User: How does a nanobody grip a surface crowded with both positive and negative charges, with only a little aromatic surface among them? My target is an antibiotic biosynthesis monooxygenase from Micromonospora.

Target: MSDQRARVVFLVRVPVPRTEQFLAAYEEVRHLVADGVPGHVVDQVCRSSTDPEQWLITSEWASLADFEAWERTPEHRDLVRPMRECFTDARSLRFHIHAQTPAFAAG

Starting nanobody: QLQLVESGGGLVQAGGSLRLSCTASGFSFRMGWFRQGPGKEREFVASIDNNDGRTYYADSVKGRFTISRDNAKNTLYLQMNSLKSEDTAVYYCAASWSTSPRYYYEPEIYDYWGKGTRVTVSS

A model of the two together, with the target as the first chain:
């Protein structure tokens, strides 16, 4: 039985004065997760084109189970805390990926 | 750090009602109530997922307690009706950044805890 790939989305608000702090914290998180967390595929941070406080953090995982296993670890909690401290609001959404075009086809 | 402050505890006769409040200093994905009775372990009471409003209840309180949240005030409520002596406990507000639909009842997933408010139900 193959697991269905998952998309995890965080919509977060970060006050403009905290932008450098937020991005520095995200940078540390994204590199560590990409190097060492089973099932992690890709992570992106995006800023709204119209609201400078609105951000999107989105990630793809081999399965939702892989993301949930990581989320429950003490290591995750400690790693993401500085980033979370920058948020004034947040919403989390989880999806199973139903269809996808290749993100990179230069193969 | 997220701070949680409970209020609304007190003494109430069996069959009565009480409403607990918890004011949070910031945002989280999940908030809930746990309780610890005399000589007992802390147990899950109820939780609410702040993303979609989905609620969960322990079997022992289902139908009698209602959890709700006022997002504008960042405040969590627990309406407790038809109170029983078994409901006597210190009630704790808790908050979590976990979005898991499967582990909402485990104290381990909650990152922040209030100091508690005491509820005593007399017969």
């Amino acid at each position: 039985m193959s697991d269905q790939r998952a998309r995890v989305v965080f919509l977060v608000r970060v006050p403009v004065p905290r932008t450098e702090q937020f991005l520095a914290a995200y940078e540390e998180v994204r590199h560590l997760v990409a190097d060492g967390v089973p099932g992690h595929v890709v992570d992106q941070v995006c800023r709204s084109s119209t609201d400078p406080e609105q951000w999107l953090i989105t990630s793809e995982w081999a399965s939702l189970a892989d993301f949930e296993a990581w989320e429950r670890t003490p290591e995750h909690r400690d790693l993401v805390r500085p980033m979370r401290e920058c948020f004034t609001d947040a919403r989390s959404l989880r999806f199973h990926i139903h269809a996808q075009t290749p993100a990179f086809a230069a193969g | 750090q997220l701070q949680l402050v409970e209020s609304g505890g007190g003494l109430v006769q069996a069959g009565g009602s009480l409403r607990l409040s918890c004011t949070a200093s910031g945002f989280s994905f999940r908030m809930g109530w746990f309780r610890q009775g005399p000589g007992k372990e802390r147990e899950f009471v109820a939780s609410i997922d702040n993303n979609d409003g989905r609620t969960y209840y322990a079997d022992s309180v289902k139908g009698r307690f209602t959890i709700s949240r006022d997002n504008a005030k960042n405040t969590l409520y627990l309406q407790m009706n038809s109170l029983k002596s078994e409901d006597t406990a210190v009630y704790y507000c808790a908050a979590s950044w976990s979005t898991s639909p499967r582990y909402y009842y485990e104290p381990e997933i909650y990152d922040y805890w209030g100091k508690g408010t005491r509820v005593t139900v007399s017969s």

Expert: Burying a charge strips away its water, so a binder generally needs to supply polar partners while fitting the nonpolar surface nearby. All structures and binding outcomes here are computed, and none has been measured. Numbering is sequential along each chain, without an antibody scheme. Mutations are always made in the template, the best binder design so far.

User: I'm planning to introduce S98D and I109V. What happens to binding?

Expert: Predicted binding stays put, so the starting design remains the template. S98 only grazes target E71, and D98 puts a like charge beside it. V109 edges toward target R72 and R77, while binder Y112 gains a hydrogen bond to target E85, possibly offsetting the repulsion.

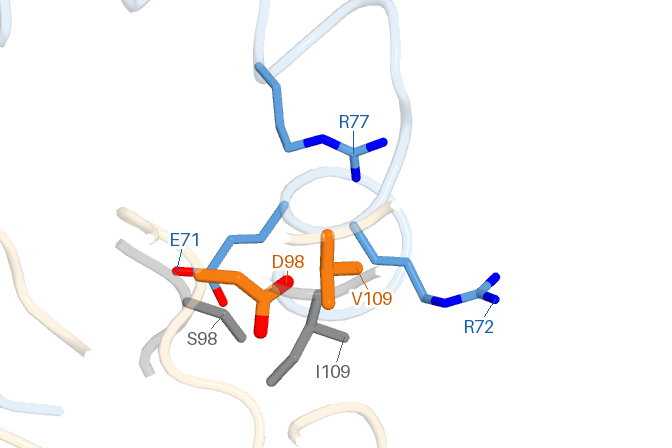
S98D and I109V near target E71, R72 and R77, with old side chains gray, new ones orange and target residues blue. In every panel, a dashed line is a polar contact in that particular model; the description keeps to bonds found in a majority of the models.

User: Where does S98V with E108D stand relative to the template?

Expert: Ahead in the predictions, and both mutations carry forward. Valine rests against target E71, which serine hardly reaches. D108 forms a salt bridge with target R72 and a backbone hydrogen bond to R77, where E108 only skims R77. Binder T99 and S100 also gain contacts with target E71 and E68, respectively. Either mutation could be seating the loop better.

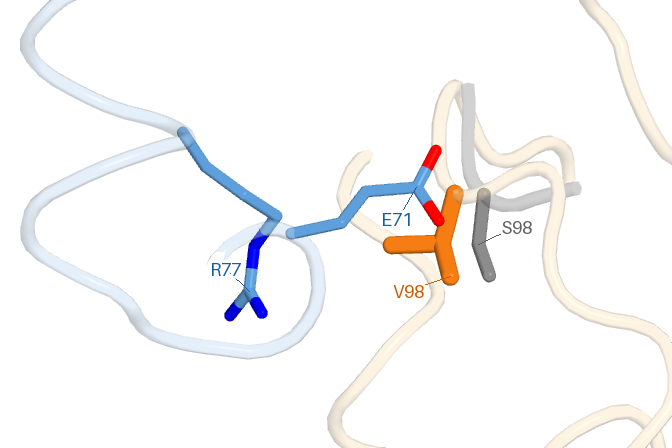
S98V with target E71 and R77.

User: Do M31R and N50L weaken the interaction?

Expert: No, the modelled interaction is essentially unaffected, and the template stays. Neither position steadily contacts the target before or after. Binder W97 loses its backbone hydrogen bond to target R84 at no evident cost.

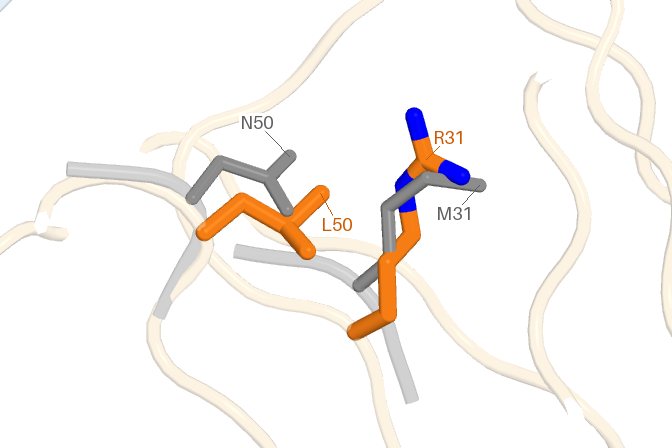
M31R and N50L, with no target residue close enough to draw.

User: Would you expect R102A and D111Y to destabilise the complex?

Expert: Yes, it is likely destabilised, so neither is kept. Alanine removes the salt bridge to target E68. Tyrosine still lies against target R77 but cannot pair with its charge as aspartate does. Losing these complementary charges plausibly explains the decline.

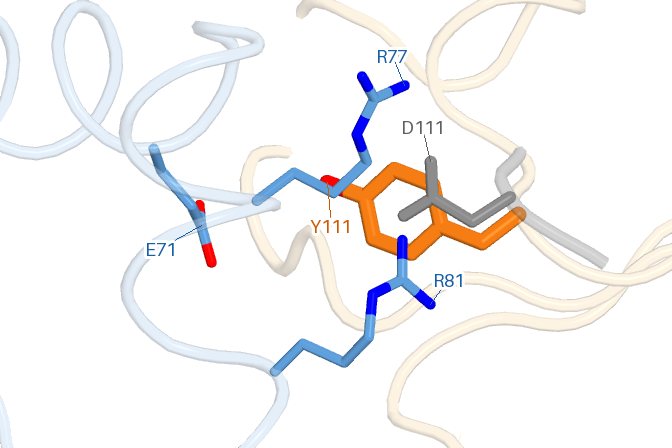
D111Y with target E71, R77 and R81.

User: If we make D108E and Y112D, do we lose affinity?

Expert: No, predicted affinity holds, leaving the template unchanged. E108 keeps the backbone hydrogen bond to target R77 but drops the R72 salt bridge, and position 112 loses a faint contact with target R81. That bridge appears dispensable, hinting that V98 matters more in the earlier gain.

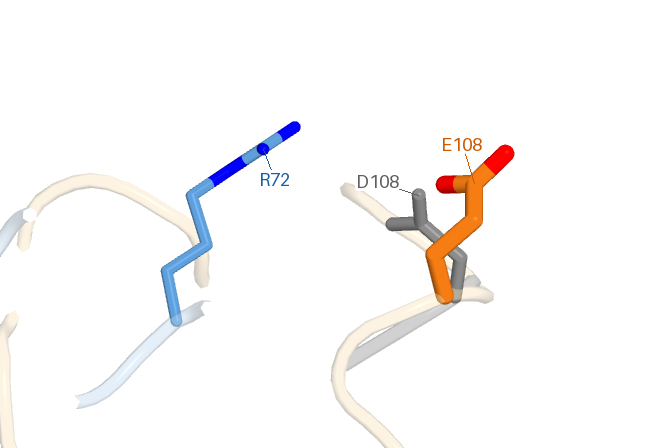
D108E with target R72.

User: What happens to binding with N51E and I109W?

Expert: Predicted binding falls sharply, and the pair is dropped. E51 retains asparagine's hydrogen bond to the target S92 backbone and also reaches R91. W109 meets target R72 as isoleucine does, but binder E106 loses its salt bridge to that arginine. The bulky ring may disturb this pairing, though the contacts hardly explain so large a fall.

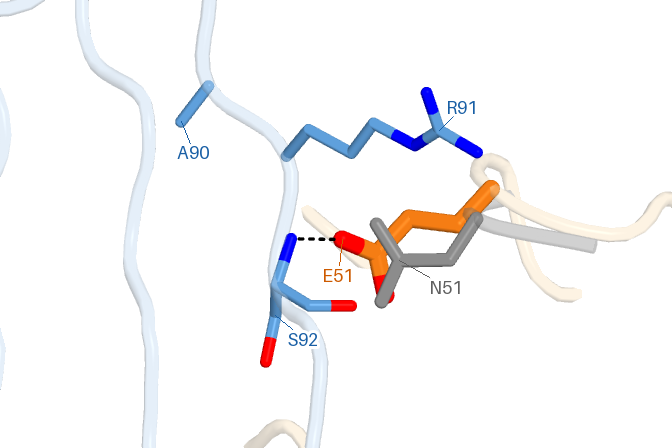
N51E with target A90, R91 and S92.

User: Where does F29L with V98G stand?

Expert: Far behind in the predictions, so the template stays. F29 spreads across target F10, A90, R91 and S92, whereas leucine reaches only A90. Glycine gives up valine's close fit against target E71. Both remove nonpolar contact, and glycine may also loosen the loop.

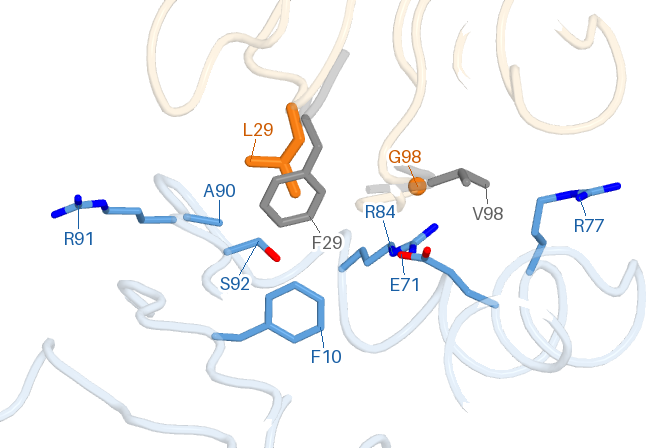
F29L and V98G with target F10, E71, R77, R84, A90, R91 and S92.

User: Do W97I and T99G weaken the interaction?

Expert: Yes, the modelled interaction weakens greatly, and neither is kept. Isoleucine trades tryptophan's packing against target R84 and F87 for R81. T99 nestles among target F10, E71 and S92 and hydrogen-bonds to E71 and R94, nearly all of which glycine forfeits. Neighbouring binder S100 loses its hold too, suggesting that the disruption spreads along the loop.

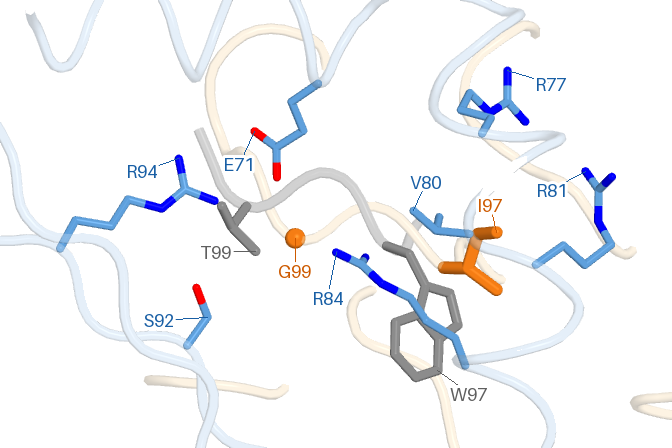
W97I and T99G with target E71, R77, V80, R81, R84, S92 and R94.

User: Would you expect V98Y and S100R to destabilise the complex?

Expert: Yes, severe destabilisation is predicted, so the template stands. V98 and S100 fit closely against target E71 and E68. Larger side chains may crowd that helix despite arginine's complementary charge, but this design cannot be placed reliably, so its contacts are unknown.

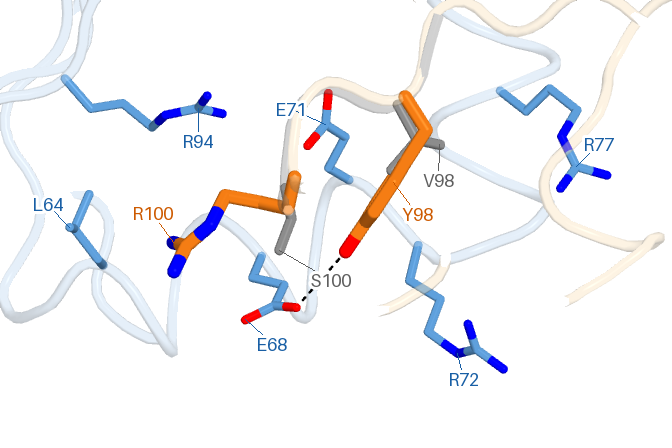
S100R and V98Y with target L64, E68, E71, R72, R77 and R94.

User: If we make W97Q and D108Q, do we lose affinity?

Expert: Yes, predicted affinity falls, and both are set aside. Q97 still holds target R84 but loses F87, presumably for want of a broad ring. Neutral Q108 only brushes target R72 and R77, giving up aspartate's salt bridge and backbone hydrogen bond.

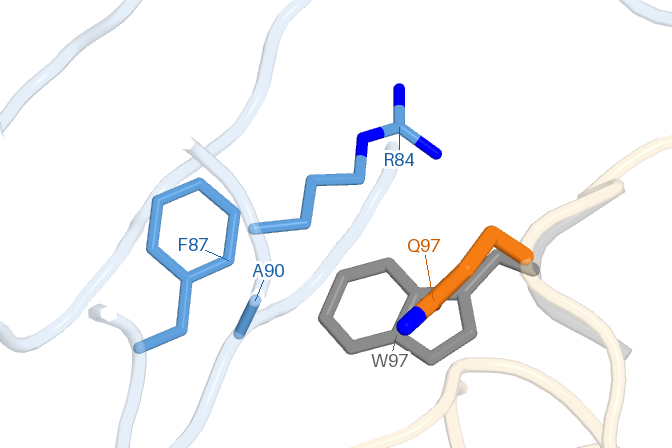
W97Q with target R84, F87 and A90.

User: I'm planning N51L with V98F. What happens to binding?

Expert: Binding is expected to decrease, so the template stays. Leucine lies against target R91 and S92 but lacks asparagine's hydrogen bond to the S92 backbone. F98 extends from target E71 to R72, yet binder T99 and Y103 lose packing on that helix, perhaps displaced by the ring.

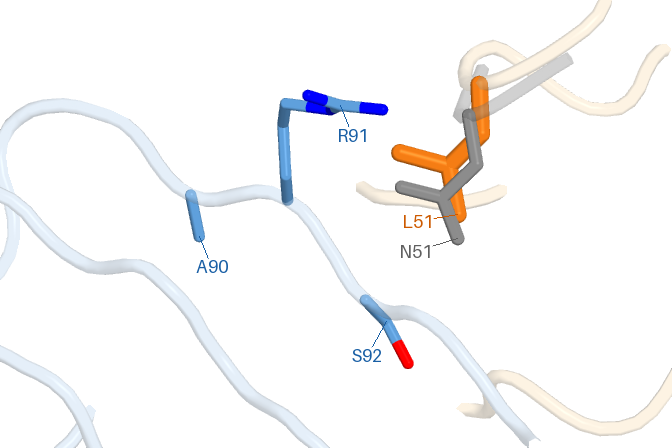
N51L with target A90, R91 and S92.

User: Where does N51Q with S100T stand?

Expert: Ahead in the predictions, and it becomes the template. The longer Q51 keeps the hydrogen bond to the target S92 backbone while reaching R91. T100 stays against target E68 and shifts its side-chain hydrogen bond from E68 to E71. Elsewhere, binder Y103 gains a hydrogen bond to the target E68 backbone, and binder D111 a salt bridge to target R84. Modest enlargement with polar groups preserved seems to suit the site, though neither mutation is isolated.

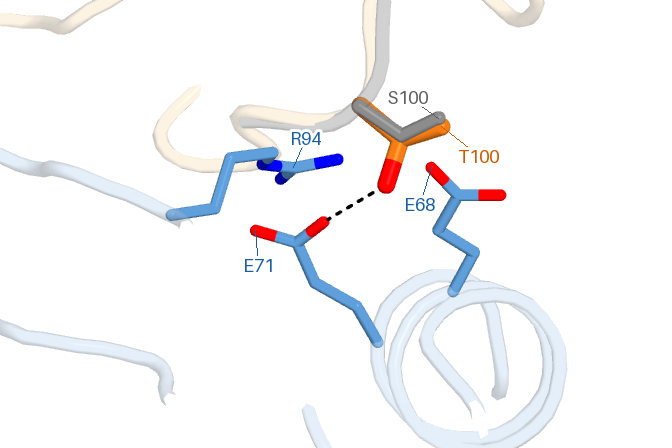
S100T with target E68, E71 and R94.

User: Do W97L and E106L weaken the interaction?

Expert: Yes, the computed interaction is much weaker, and neither carries forward. W97 covers target R84, F87 and A90, while leucine meets R81 and R84, abandoning the nonpolar pair. L106 cannot form glutamate's salt bridge with target R72. Both losses may contribute.

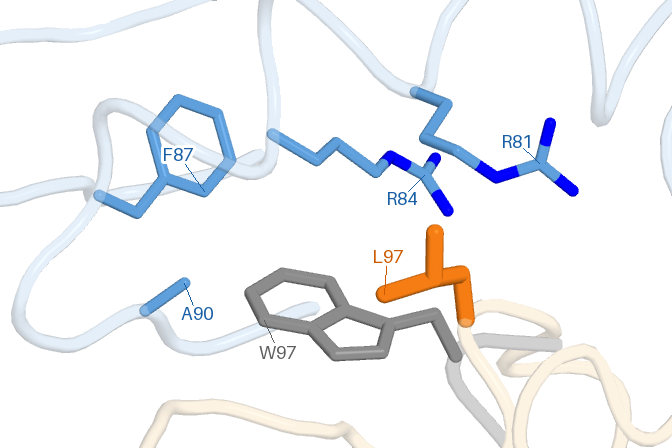
W97L with target R81, R84, F87 and A90.

User: Would you expect W97V and D108Q to destabilise the complex?

Expert: Yes, it is likely far less stable, so the template holds. Valine contacts target R77, V80 and R84, leaving tryptophan's partners F87 and A90. Q108 preserves the backbone hydrogen bond to target R77, making the missing ring the likelier, though unproven, cause.

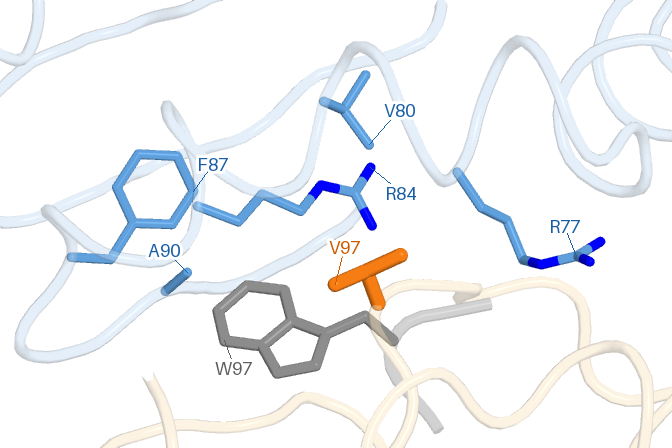
W97V with target R77, V80, R84, F87 and A90.

User: If we make R102L and Y112W, do we lose affinity?

Expert: Yes, predicted affinity drops, and the pair is discarded. Leucine loses the salt bridge to target E68. Tryptophan loses tyrosine's hydrogen bond to target E85 and merely grazes R81. These glutamates appear to prefer charged or hydroxyl-bearing partners.

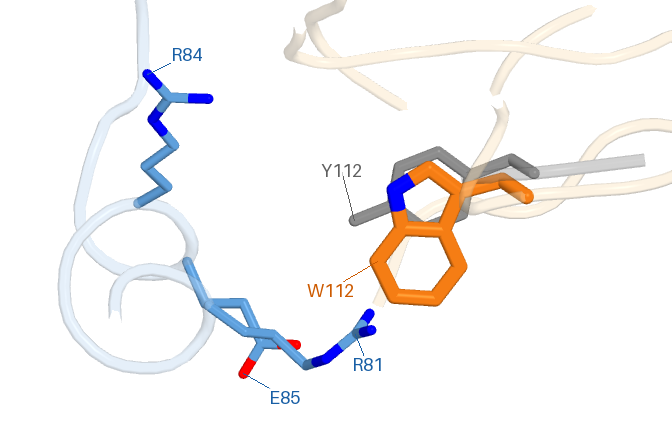
Y112W with target R81, R84 and E85.

User: What happens to binding with V98Y and D108Y?

Expert: Computed binding decreases, so the template stays. Y98 adds target R72 to valine's E71 contact. Y108 keeps the backbone hydrogen bond to target R77, adds a bond to the R72 backbone, and lies across R72, P74 and R77. However, binder Y103 loses its hold on target E68, so the rings may gain contacts at the expense of a better loop fit.

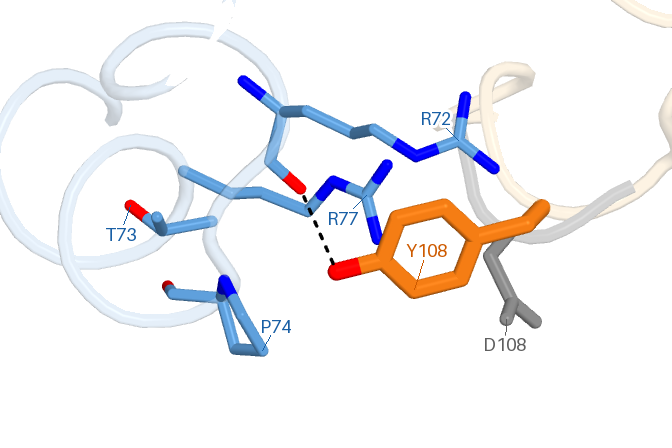
D108Y with target R72, T73, P74 and R77.

User: Where does Q51N with V98G stand?

Expert: Far behind in the predictions, and neither is kept. N51 retains target S92 but lets go of R91, and glycine again loses the fit against target E71. Binder Y103 also releases target E68. Both designs containing G98 fare very poorly, which implicates glycine without isolating it.

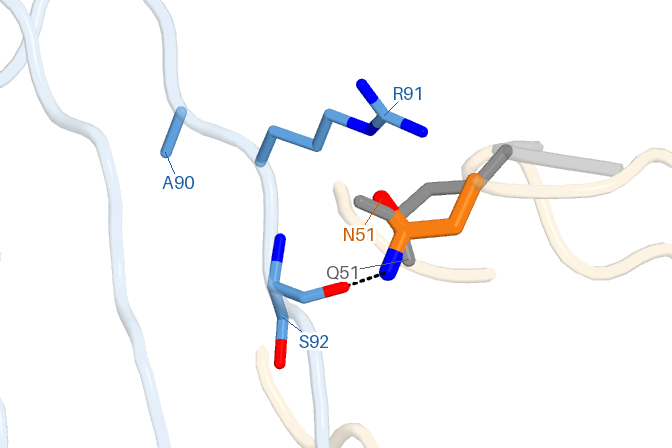
Q51N with target A90, R91 and S92.

User: Which design is best overall?

Expert: The one carrying N51Q, S98V, S100T and E108D. It is predicted to bind far better than the start, with moderate confidence in its interface.

Final nanobody: QLQLVESGGGLVQAGGSLRLSCTASGFSFRMGWFRQGPGKEREFVASIDNQDGRTYYADSVKGRFTISRDNAKNTLYLQMNSLKSEDTAVYYCAASWVTTPRYYYEPDIYDYWGKGTRVTVSS

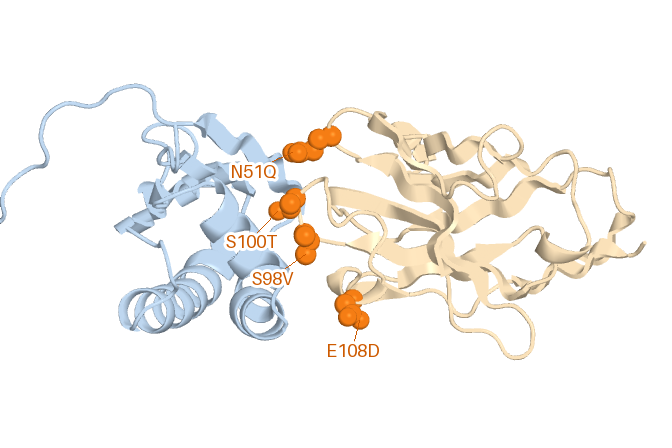
The final complex, with the target pale blue, the binder pale orange and side chains that differ from the start as orange spheres.

User: What does this target want from a binder?

Expert: The predictions favor aromatic anchors around a closely fitted loop, though paired mutations make each residue's role an inference. Binder F29 covers target F10 and the A90 to S92 strand, while binder W97 covers target R84, F87 and A90. Every design replacing either ring falls behind.

Against the target's E68 and E71 helix, they favor compact binder side chains: valine at 98 for packing, and threonines at 99 and 100 for packing plus hydrogen bonds. At binder 51, they favor a neutral amide that bonds to the target S92 backbone.

Around this core, the favored design pairs binder R102 with target E68, binder E106 with target R72, and binder D111 with target R77 and R84. Binder 108 appears to accept either acidic residue. The predictions argue against neutralising these charges, shrinking the aromatic anchors, or putting glycine or a bulky ring at binder 98.